Stepwise substitutions in an antibody Fv directed at a HigA family antitoxin

The target was the HigA family addiction module antitoxin from Xanthomonadaceae, possibly one domain of it: MAEDPKIQTRLSGPTRHPALSGLVIQTFLNGLARALDVPATRIHSIVHGERAISADTAARLARHFGGDAASWLALQATYELKTLPNRSEIERNVQPRVAA
The starting binder was an antibody Fv, with heavy and light chains each numbered sequentially: VH: QVQLQESGPGLVKPSETLSLTCTVSGGSVSSGFQDWGWIRQPPGKGLEWIGSIFFGRRTNYNPSLKSRVTISVDTSKNQFSLKMNSMTAADTAVYYCARHISLLLFLLYPENDDDFDYWGQGTLVTVSS VL: QSALTQPPSVSGAPGQRVAISCTGSSANTGDALVVHWYQQLPRTAPKLLIYGSDIRLSGVPDRFSGSQSGTSASLVITGLQPEDEADYFCQSEDIEKLIYVFGTGTKVTVL

Structure prediction before any mutation:
């Protein structure tokens, strides 16, 4: 399988800050992966929006930084709702259920 | 908009304990995944991070100060506080409270970059007999 | 140890370029470090300029730029203006140790 391009370059669009691509951020994220005891590719994928924070990752974040896993998962859910790209399409195409 | 204001005594005797309080307005001290921290600056000198509190429970301290520093949160008053024991003349400084966003949280969940950091105006604490 | 090393001062004429270095000690040189930059005008609290090595915050003029290679970072001011005269501090963030370390500070003088 061909080597994946750097995740930062794929996610330079409006949902991730484009200035965060590069070796310094990659090295910083490798440090986070070591702290969480996960593969670096998991962290890079999460930061670049290719992968959501799982229950496993949330538990590891809570252990390292504090808080609790549920709070980390709630943060993810809140962000996804705030940045939902197709809200207008959903509102057009999915009608509320009308009570009888 | 978040605003921070330090309060506490401006004069502390040697060997005594400093207590400072930071009152947060325009936001909640318990909201989000922000570090609420204390930084000091001796007159004419550089900045020194004292410590921070995350989620109102998890504290991280400058290793050189950790034996005599405690940071705590009072969510009912929307405040966080610094307690520093065994003050000496070397501890004379302007003390700032501040809110910082962790680089991790910015990378995961970018928000408005106007809200990256907020600082209080600082309060001078002099340690003198 | 604690402080990152910065030159005590740099100076330049209006319109010139100045650069401020920030170098970690061996205690501050882990892979998990990233450097932020603050400007402190006289008698005011510091203000964040550059976050995450090279991200310029909203309202910061584009004549300010940051870069980092390993444990060495640099803040560059091009087109130096009189209002840029201030103290500048770097700060490292260590995601593994969960600590922050400020640099020793640099006074920028506009001649």
């Amino acid at each position: 399988m061909a080597e994946d391009p750097k995740i930062q370059t794929r996610l330079s669009g409006p949902t991730r800050h484009p200035a965060l691509s590069g070796l310094v951020i990659q090295t910083f994220l490798n440090g986070l992966a070591r702290a969480l005891d996960v593969p670096a590719t998991r962290i890079h994928s999460i930061v670049h929006g290719e992968r959501a924070i799982s229950a496993d990752t949330a538990a590891r974040l809570a252990r390292h930084f504090g808080g609790d896993a549920a709070s980390w998962l709630a943060l993810q859910a809140t962000y996804e709702l705030k940045t939902l790209p197709n809200r207008s399409e959903i509102e057009r195409n999915v009608q509320p259920r009308v009570a009888a | 908009q978040v605003q921070l204001q330090e309060s506490g005594p401006g004069l502390v005797k040697p060997s005594e304990t400093l207590s400072l309080t930071c009152t947060v307005s325009g936001g909640s001290v318990s909201s989000g995944f922000q570090d609420w921290g204390w930084i000091r600056q001796p007159p004419g000198k550089g900045l020194e991070w004292i410590g921070s509190i995350f989620f109102g429970r998890r504290t991280n301290y400058n290793p050189s100060l950790k034996s005599r520093v405690t940071i705590s949160v009072d969510t009912s008053k929307n405040q966080f506080s610094l307690k520093m024991n065994s003050m000496t003349a070397a501890d004379t400084a302007v003390y700032y409270c501040a809110r910082h966003i962790s680089l991790l949280l910015f990378l995961l969940y970018p928000e408005n970059d106007d809200d990256f950091d907020y600082w209080g105006q600082g309060t001078l604490v002099t340690v003198s007999s | 140890q604690s402080a990152l090393t910065q030159p005590p001062s740099v100076s330049g004429a209006p319109g010139q370029r100045v650069a401020i270095s920030c170098t970690g000690s061996s205690a501050n040189t882990g892979d998990a470090l990233v450097v932020h930059w603050y400007q402190q005008l006289p008698r005011t609290a510091p203000k964040l300029l550059i976050y995450g090595s090279d991200i310029r915050l909203s309202g910061v003029p584009d004549r300010f730029s940051g870069s980092q290679s390993g444990t060495s970072a640099s803040l560059v001011i091009t087109g130096l203006q009189p209002e840029d005269e201030a103290d500048y501090f770097c700060q490292s963030e260590d995601i593994e140790k969960l600590i922050y370390v400020f640099g020793t500070g640099t006074k920028v003088t506009v001649l």
All structures and outcomes described here were computed by models; none was measured in an experiment.

The first step combined four substitutions: heavy Ile101 to His and heavy Tyr109 to Gln in CDR-H3, and light Ile95 to Val and light Glu96 to Ile in CDR-L3. Heavy Ile101 had no lasting contact with the target, whereas heavy Tyr109 lay against target Leu75, Gln76 and Tyr79. Light Ile95 sat among target Phe28, Gly31, Leu32 and Phe65, with a backbone hydrogen bond to His64. Light Glu96 touched Gly31, Arg34 and Ala35 and formed a salt bridge with Arg34. The four-fold variant was predicted to be a looser binder than the parent sequence, which was kept. The binder settled differently on the target: Gln109 only grazed Thr9 and Arg10, Val95 kept Phe28 alone, and Ile96 met Gly31, Leu32 and His64. Loss of the aromatic contacts of Tyr109 may have contributed, but the substitutions cannot be separated.

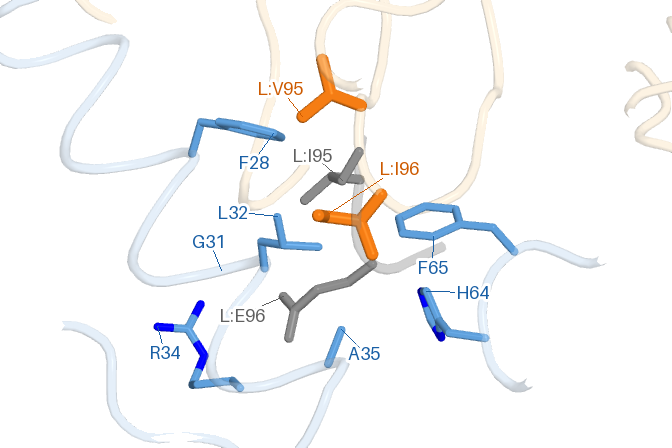
Close-up of light Ile95 to Val and light Glu96 to Ile, old side chains gray and new ones orange, with target Phe28, Gly31, Leu32, Arg34, Ala35, His64 and Phe65 in blue. In every panel, a dashed line is a polar contact in that particular model; the description keeps to bonds found in a majority of the models.

The next step made one substitution in the same parent sequence, light Glu96 to Pro, replacing the residue that paired with target Arg34 and touched Gly31 and Ala35. It was predicted to weaken binding to the target, and the parent sequence stayed as it was. Pro96 merely brushed Gly31, Ala35 and His64. Proline has no charge to pair with arginine, and the loss of firm contact here is a likely reason for the result.

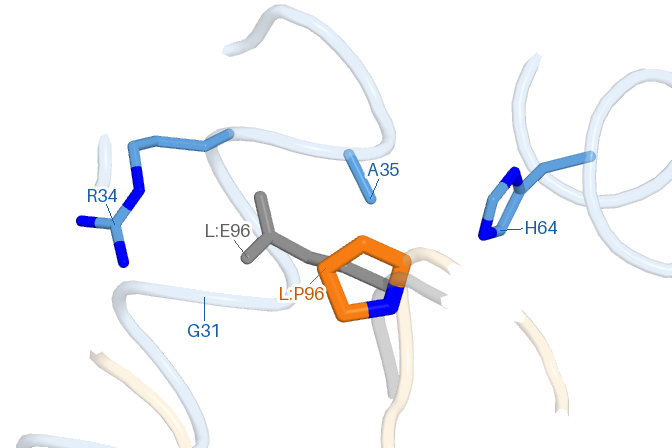
Close-up of light Glu96 to Pro, with target Gly31, Arg34, Ala35 and His64.

Four substitutions followed together: heavy Gly56 to Thr in CDR-H2, heavy Leu103 to Phe and heavy Leu105 to Met in CDR-H3, and light Glu96 to Val in CDR-L3. Gly56 had no lasting target contact, Leu103 rested on target Phe28, Leu105 rested on Trp72, and Glu96 still held its salt bridge with Arg34. In the assessment of binding to the target, this variant was predicted to bind more strongly than the parent sequence, and it became the new parent. The side chain of Thr56 hydrogen-bonded to the backbone of Phe65 and touched Phe65 and Gly66. Phe103 reached Leu20 as well as Phe28, Met105 stayed on Trp72, and Val96 lay against Ala35 with a backbone hydrogen bond to His64. Added apolar surface and the new hydrogen bond plausibly outweighed the lost salt bridge, though no single substitution can take the credit.

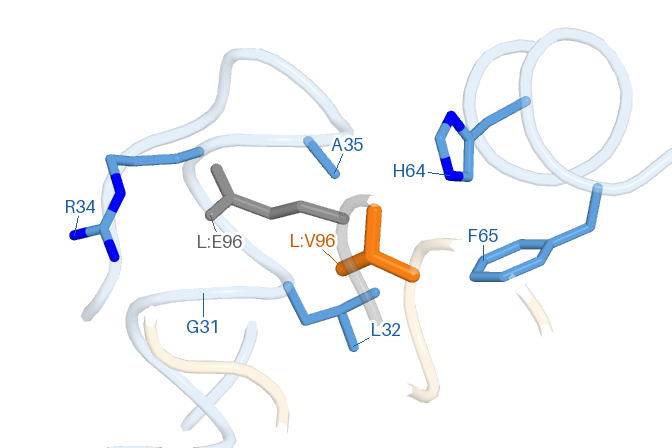
Close-up of light Glu96 to Val, with target Gly31, Leu32, Arg34, Ala35, His64 and Phe65.

Heavy Pro110 to Gly, in CDR-H3, was then tried alone. Pro110 lay against target Arg16, His17 and Tyr79 and made a backbone hydrogen bond to Tyr79. Scoring suggested poorer predicted binding to the target, so the parent sequence was retained. Gly110 had no lasting contact with the target, and the hydrogen bond was gone. Glycine has no side chain to fill the space, which probably explains the loss.

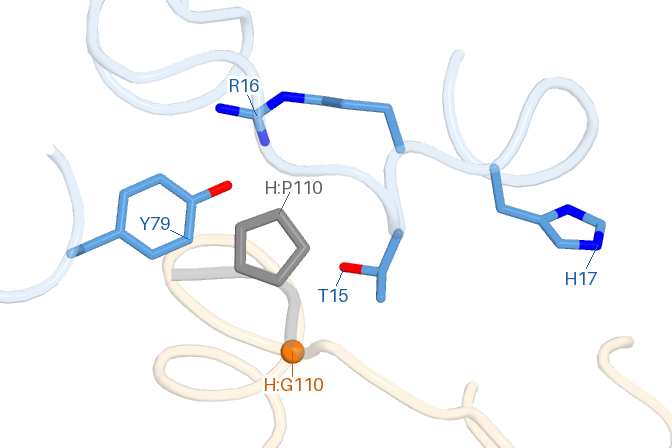
Close-up of heavy Pro110 to Gly, with target Thr15, Arg16, His17 and Tyr79.

Heavy Asn112 to Asp, also in CDR-H3, changed a residue without lasting target contact. In the predictions the variant looked like neither a better nor a worse binder than the parent sequence, which was not replaced. Asp112 only skimmed target Arg16. Opposite charges could favor this approach, but the contact was probably too slight to matter.

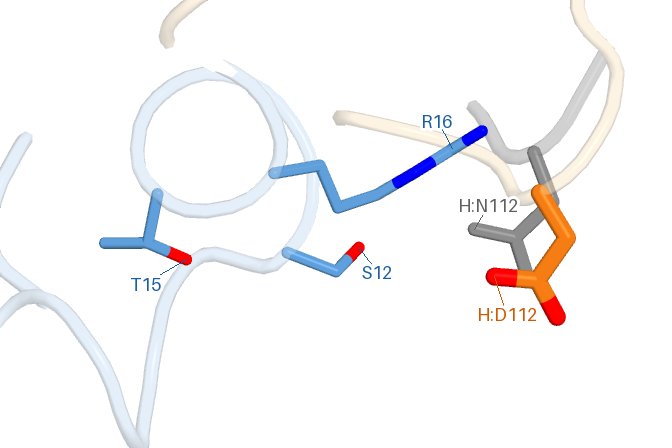
Close-up of heavy Asn112 to Asp, with target Ser12, Thr15 and Arg16.

Light Lys97 to Arg, in CDR-L3, replaced one positively charged residue with another at a position that did not touch the target. The variant was predicted to bind on par with the parent sequence, which was kept. Arg97 made no lasting contact either, and the only change noted was the loss of a contact between heavy Phe33 and target Thr78. Similar chemistry away from the interface fits the neutral result.

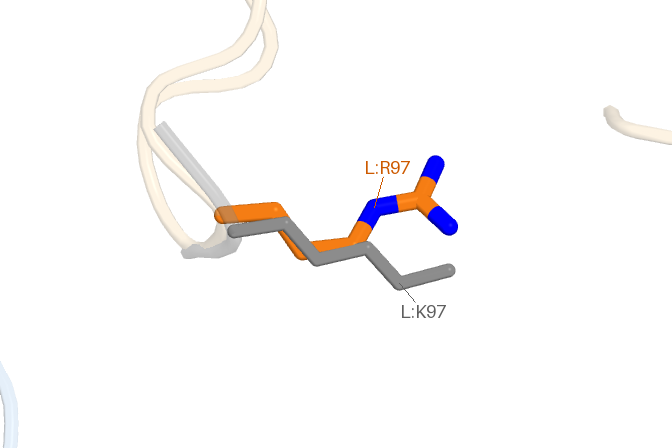
Close-up of light Lys97 to Arg, with no target residue close enough to be drawn.

Light Asp31 to Glu, in CDR-L1, altered a residue that touched target Arg34 and formed a salt bridge with it. The substitution was predicted to leave binding to the target unchanged, and the parent sequence kept Asp31. The longer Glu31 only grazed Thr27, and the salt bridge was no longer seen. Both side chains are negative, so some attraction to Arg34 may have persisted.

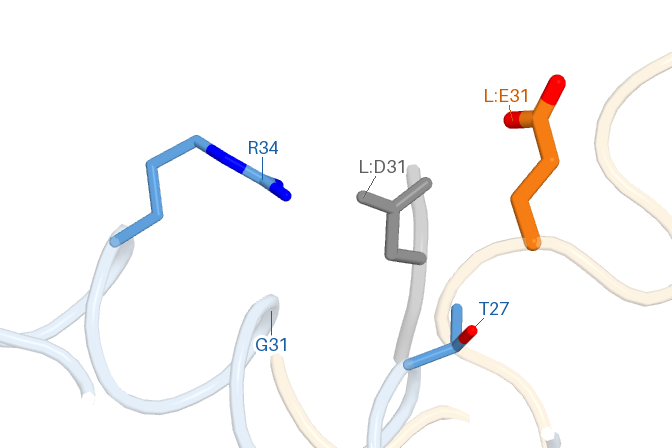
Close-up of light Asp31 to Glu, with target Thr27, Gly31 and Arg34.

The following step joined heavy Phe55 to Leu in CDR-H2, heavy Leu107 to Asn in CDR-H3, light Ala32 to Thr in CDR-L1 and light Ser53 to Gln in CDR-L2. Phe55 lay on target Trp72. Leu107 sat against His17, Phe28 and Val47, with a backbone hydrogen bond to His17. Ala32 lightly touched Phe28 and Gly31, and Ser53 lightly touched Val24. In the assessment of binding to the target, the variant was predicted to bind far less strongly than the parent sequence, which was retained. The binder shifted on the target. Leu55 touched Gly66 and Trp72, Thr32 met Gly31, and Gln53 met Val24, but Asn107 kept only Phe28 and Val47. A polar asparagine in this largely apolar spot is one possible cause, not an isolated one.

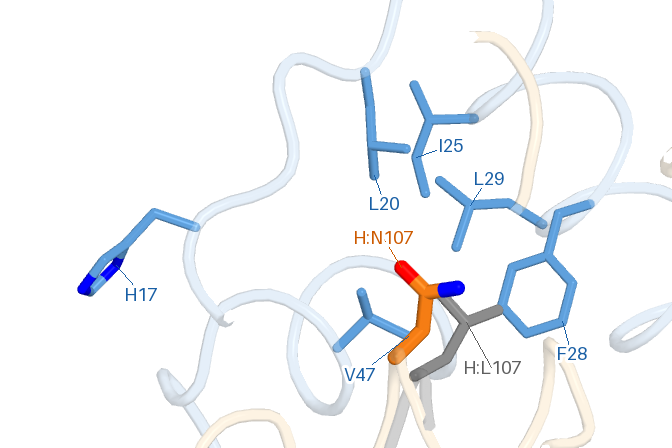
Close-up of heavy Leu107 to Asn, with target His17, Leu20, Ile25, Phe28, Leu29 and Val47.

Heavy Thr56 to Ile, in CDR-H2, replaced the side chain that hydrogen-bonded to the backbone of target Phe65 and touched Phe65 and Gly66. Scoring suggested unchanged predicted binding to the target, and Thr56 was kept. Ile56 turned to Trp72 and Leu75, while heavy Arg58 gained a hydrogen bond to the backbone of Phe65. The new apolar contacts and that replacement bond may have balanced what threonine had supplied.

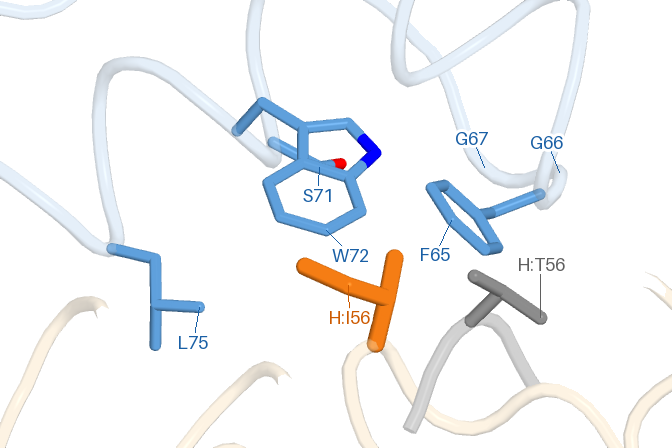
Close-up of heavy Thr56 to Ile, with target Phe65, Gly66, Gly67, Ser71, Trp72 and Leu75.

Light Ile95 to Trp, in CDR-L3, enlarged a residue resting on target Phe28 and Leu32. The variant looked, by prediction, neither better nor worse than the parent sequence, which stayed in place. Trp95 kept Phe28 and gained a backbone hydrogen bond to His64, but it lost Leu32, and neighboring light Val96 lost its contact with Ala35 and its own bond to His64. Gains and losses appear to have offset each other.

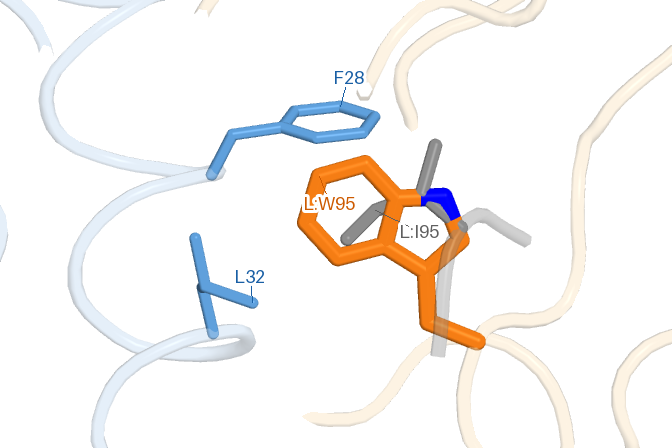
Close-up of light Ile95 to Trp, with target Phe28 and Leu32.

Next came heavy Gly32 to Asn in CDR-H1, heavy Phe103 to Leu and heavy Pro110 to Tyr in CDR-H3, and light Val96 to Glu in CDR-L3. Gly32 only grazed target Leu75, Phe103 lay on Leu20 and Phe28, Pro110 touched Arg16, His17 and Tyr79 and bonded through its backbone to Tyr79, and Val96 rested on Ala35 with a backbone bond to His64. This combination was predicted to bind more loosely than the parent sequence, which was kept. The binder shifted again. Asn32 had no lasting contact, Leu103 retained only Phe28, and Tyr110 merely brushed Arg10 and Arg16. Glu96 touched Gly31 and Arg34 and regained the salt bridge with Arg34. That charge pairing evidently did not make up for the losses elsewhere, whose shares are unknown.

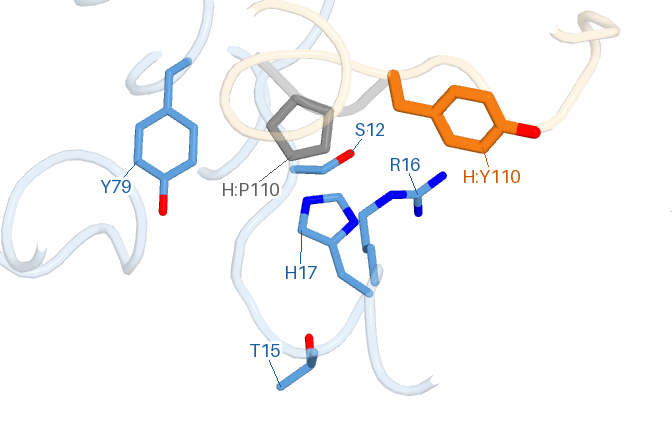
Close-up of heavy Pro110 to Tyr, with target Ser12, Thr15, Arg16, His17 and Tyr79.

Another group comprised heavy Phe106 to Val and heavy Asn112 to Asp in CDR-H3, light Ser53 to Asn in CDR-L2 and light Val96 to Pro in CDR-L3. Phe106 lay against target His17 and Leu20, Asn112 touched nothing lastingly, Ser53 grazed Val24, and Val96 held Ala35 and the backbone bond to His64. Together they were predicted to leave binding to the target unchanged, and none was carried forward. Val106 and Asp112 had no lasting contact, Asn53 still grazed Val24, and Pro96 only skimmed His64 and Phe65. Light Ala32 gained Thr27 and light Ile95 gained Phe65 while losing Leu32, which may have compensated in part.

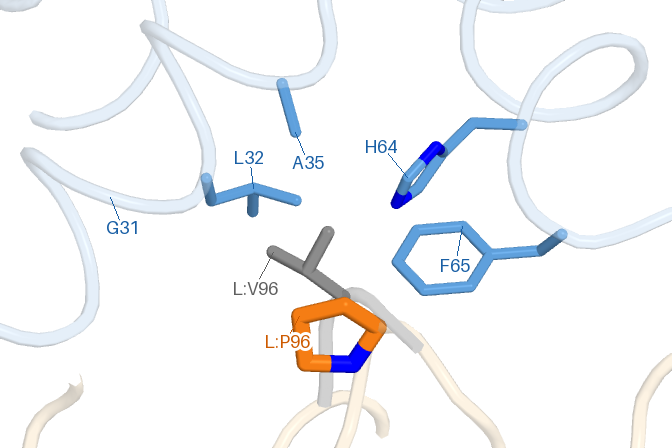
Close-up of light Val96 to Pro, with target Gly31, Leu32, Ala35, His64 and Phe65.

Light Tyr100 to Leu, in CDR-L3, changed a residue with no lasting target contact. In the assessment of binding to the target, the variant was predicted to bind more strongly than the parent sequence, and Leu100 was carried forward. Leu100 did not touch the target either. Elsewhere, heavy Leu104 gained Leu32, heavy Leu108 exchanged Ile53 for Val47, and light Ala32 gained Gly31, while heavy Phe33 lost Thr78 and light Val96 lost Ala35. Any benefit must be indirect, and these contacts do not clearly explain it.

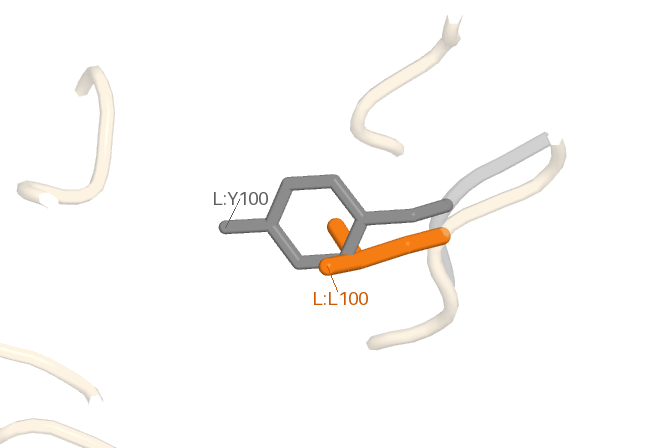
Close-up of light Tyr100 to Leu, with no target residue close enough to be drawn.

Heavy Asp35 to Tyr, in CDR-H1, also changed a residue away from the target. Scoring suggested unchanged predicted binding to the target, and the parent sequence kept Asp35. Tyr35 made no lasting contact, consistent with a position that has little direct role.

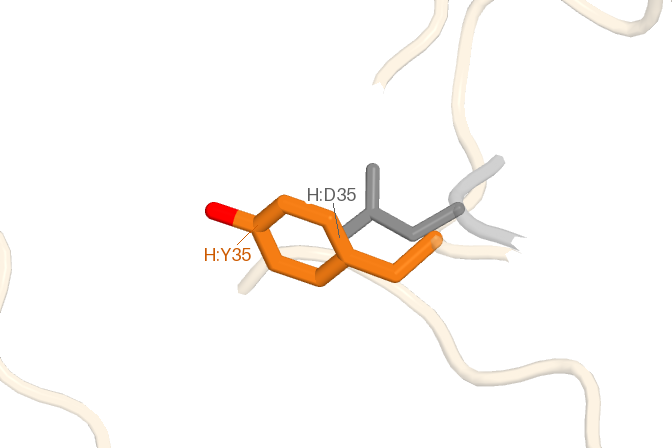
Close-up of heavy Asp35 to Tyr, with no target residue close enough to be drawn.

Light Ile95 to Val, in CDR-L3, was now made alone. Ile95 rested on target Phe28, Leu32 and Phe65, with a backbone hydrogen bond to His64. The variant looked like a better binder than the parent sequence in the predictions, and it became the new parent. Val95 kept every one of those contacts, and neighboring light Val96 regained Ala35. The slightly smaller apolar side chain may suit this pocket better, though the contacts alone show little difference.

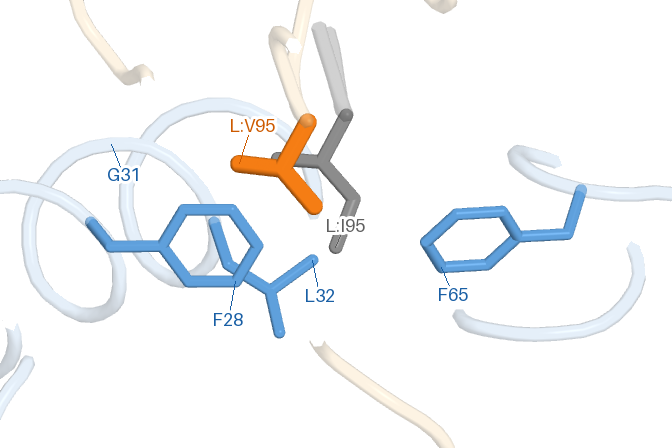
Close-up of light Ile95 to Val, with target Phe28, Gly31, Leu32 and Phe65.

Heavy Phe103 to Trp, in CDR-H3, enlarged an aromatic residue resting on target Phe28. The variant was predicted to be a looser binder than the parent sequence, which was kept. Trp103 still met Phe28, but the binder shifted: heavy Thr56 lost its hydrogen bond to the backbone of Phe65 and its contact with Trp72, and heavy Leu104 lost Leu32. A new salt bridge between heavy Glu111 and Lys82 did not compensate. The extra bulk of tryptophan was probably hard to accommodate.

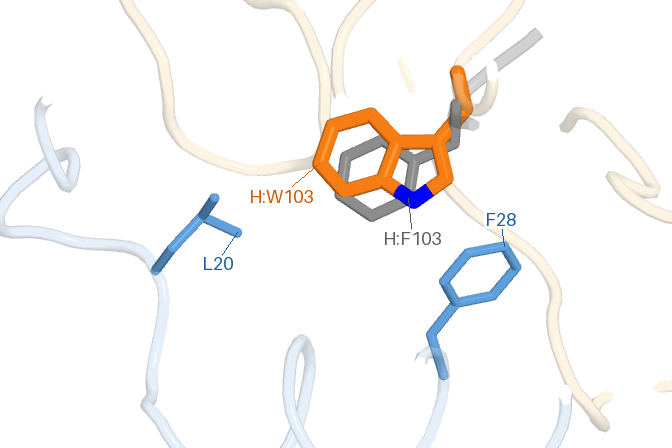
Close-up of heavy Phe103 to Trp, with target Leu20 and Phe28.

The overall best design was therefore the parent sequence carrying light Ile95 to Val. Relative to the start it also held heavy Gly56 to Thr, Leu103 to Phe and Leu105 to Met, and light Glu96 to Val and Tyr100 to Leu. It was predicted to bind far better than the starting design: VH: QVQLQESGPGLVKPSETLSLTCTVSGGSVSSGFQDWGWIRQPPGKGLEWIGSIFFTRRTNYNPSLKSRVTISVDTSKNQFSLKMNSMTAADTAVYYCARHISFLMFLLYPENDDDFDYWGQGTLVTVSS VL: QSALTQPPSVSGAPGQRVAISCTGSSANTGDALVVHWYQQLPRTAPKLLIYGSDIRLSGVPDRFSGSQSGTSASLVITGLQPEDEADYFCQSEDVVKLILVFGTGTKVTVL

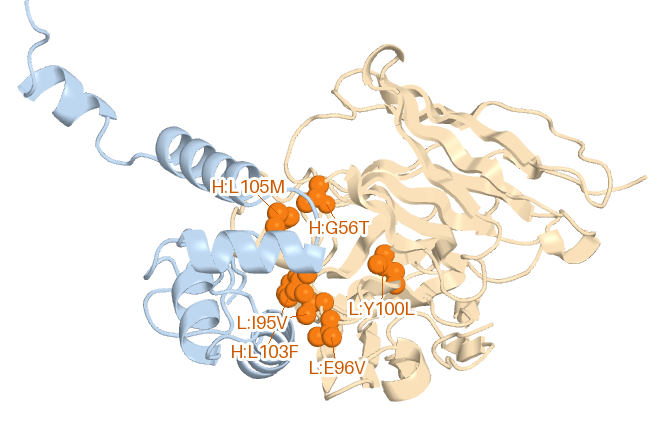
The whole final complex, target pale blue and binder pale orange, with the side chains that differ from the start shown as orange spheres.

Taken together, the predictions favor a binder that covers the target's apolar surface, formed by Leu20, Phe28, Leu32, Val47, Phe65, Trp72 and Leu75, with well-fitted apolar side chains. Heavy 103 to 107 and light 95 carry much of this contact. At light 95, valine was favored over isoleucine, while tryptophan brought no gain. At heavy 103, phenylalanine was favored over the bulkier tryptophan; its advantage over leucine rests on grouped substitutions only. Heavy Leu107 and Tyr109 are best kept apolar and aromatic, respectively, although their polar replacements were tested only in groups.

Heavy Pro110, beside target His17 and Tyr79, should be kept: glycine alone was unfavorable, and tyrosine was part of an unfavorable group. Heavy 56 accepted either threonine or isoleucine. At light 96, valine belonged to the favored designs, but its own effect was never isolated; proline was unfavorable in place of glutamate, yet neutral within a later group that replaced valine. A salt bridge to Arg34 from this position was not sufficient for a better prediction, and at light 31 either acidic residue served equally. Heavy 35, heavy 112 and light 97 offered little to gain in the changes tried, whereas leucine at light 100 shows that a residue off the interface can still matter. The main things to avoid are excess bulk at heavy 103, loss of the proline at heavy 110 and, more tentatively, polar side chains within the apolar contact area.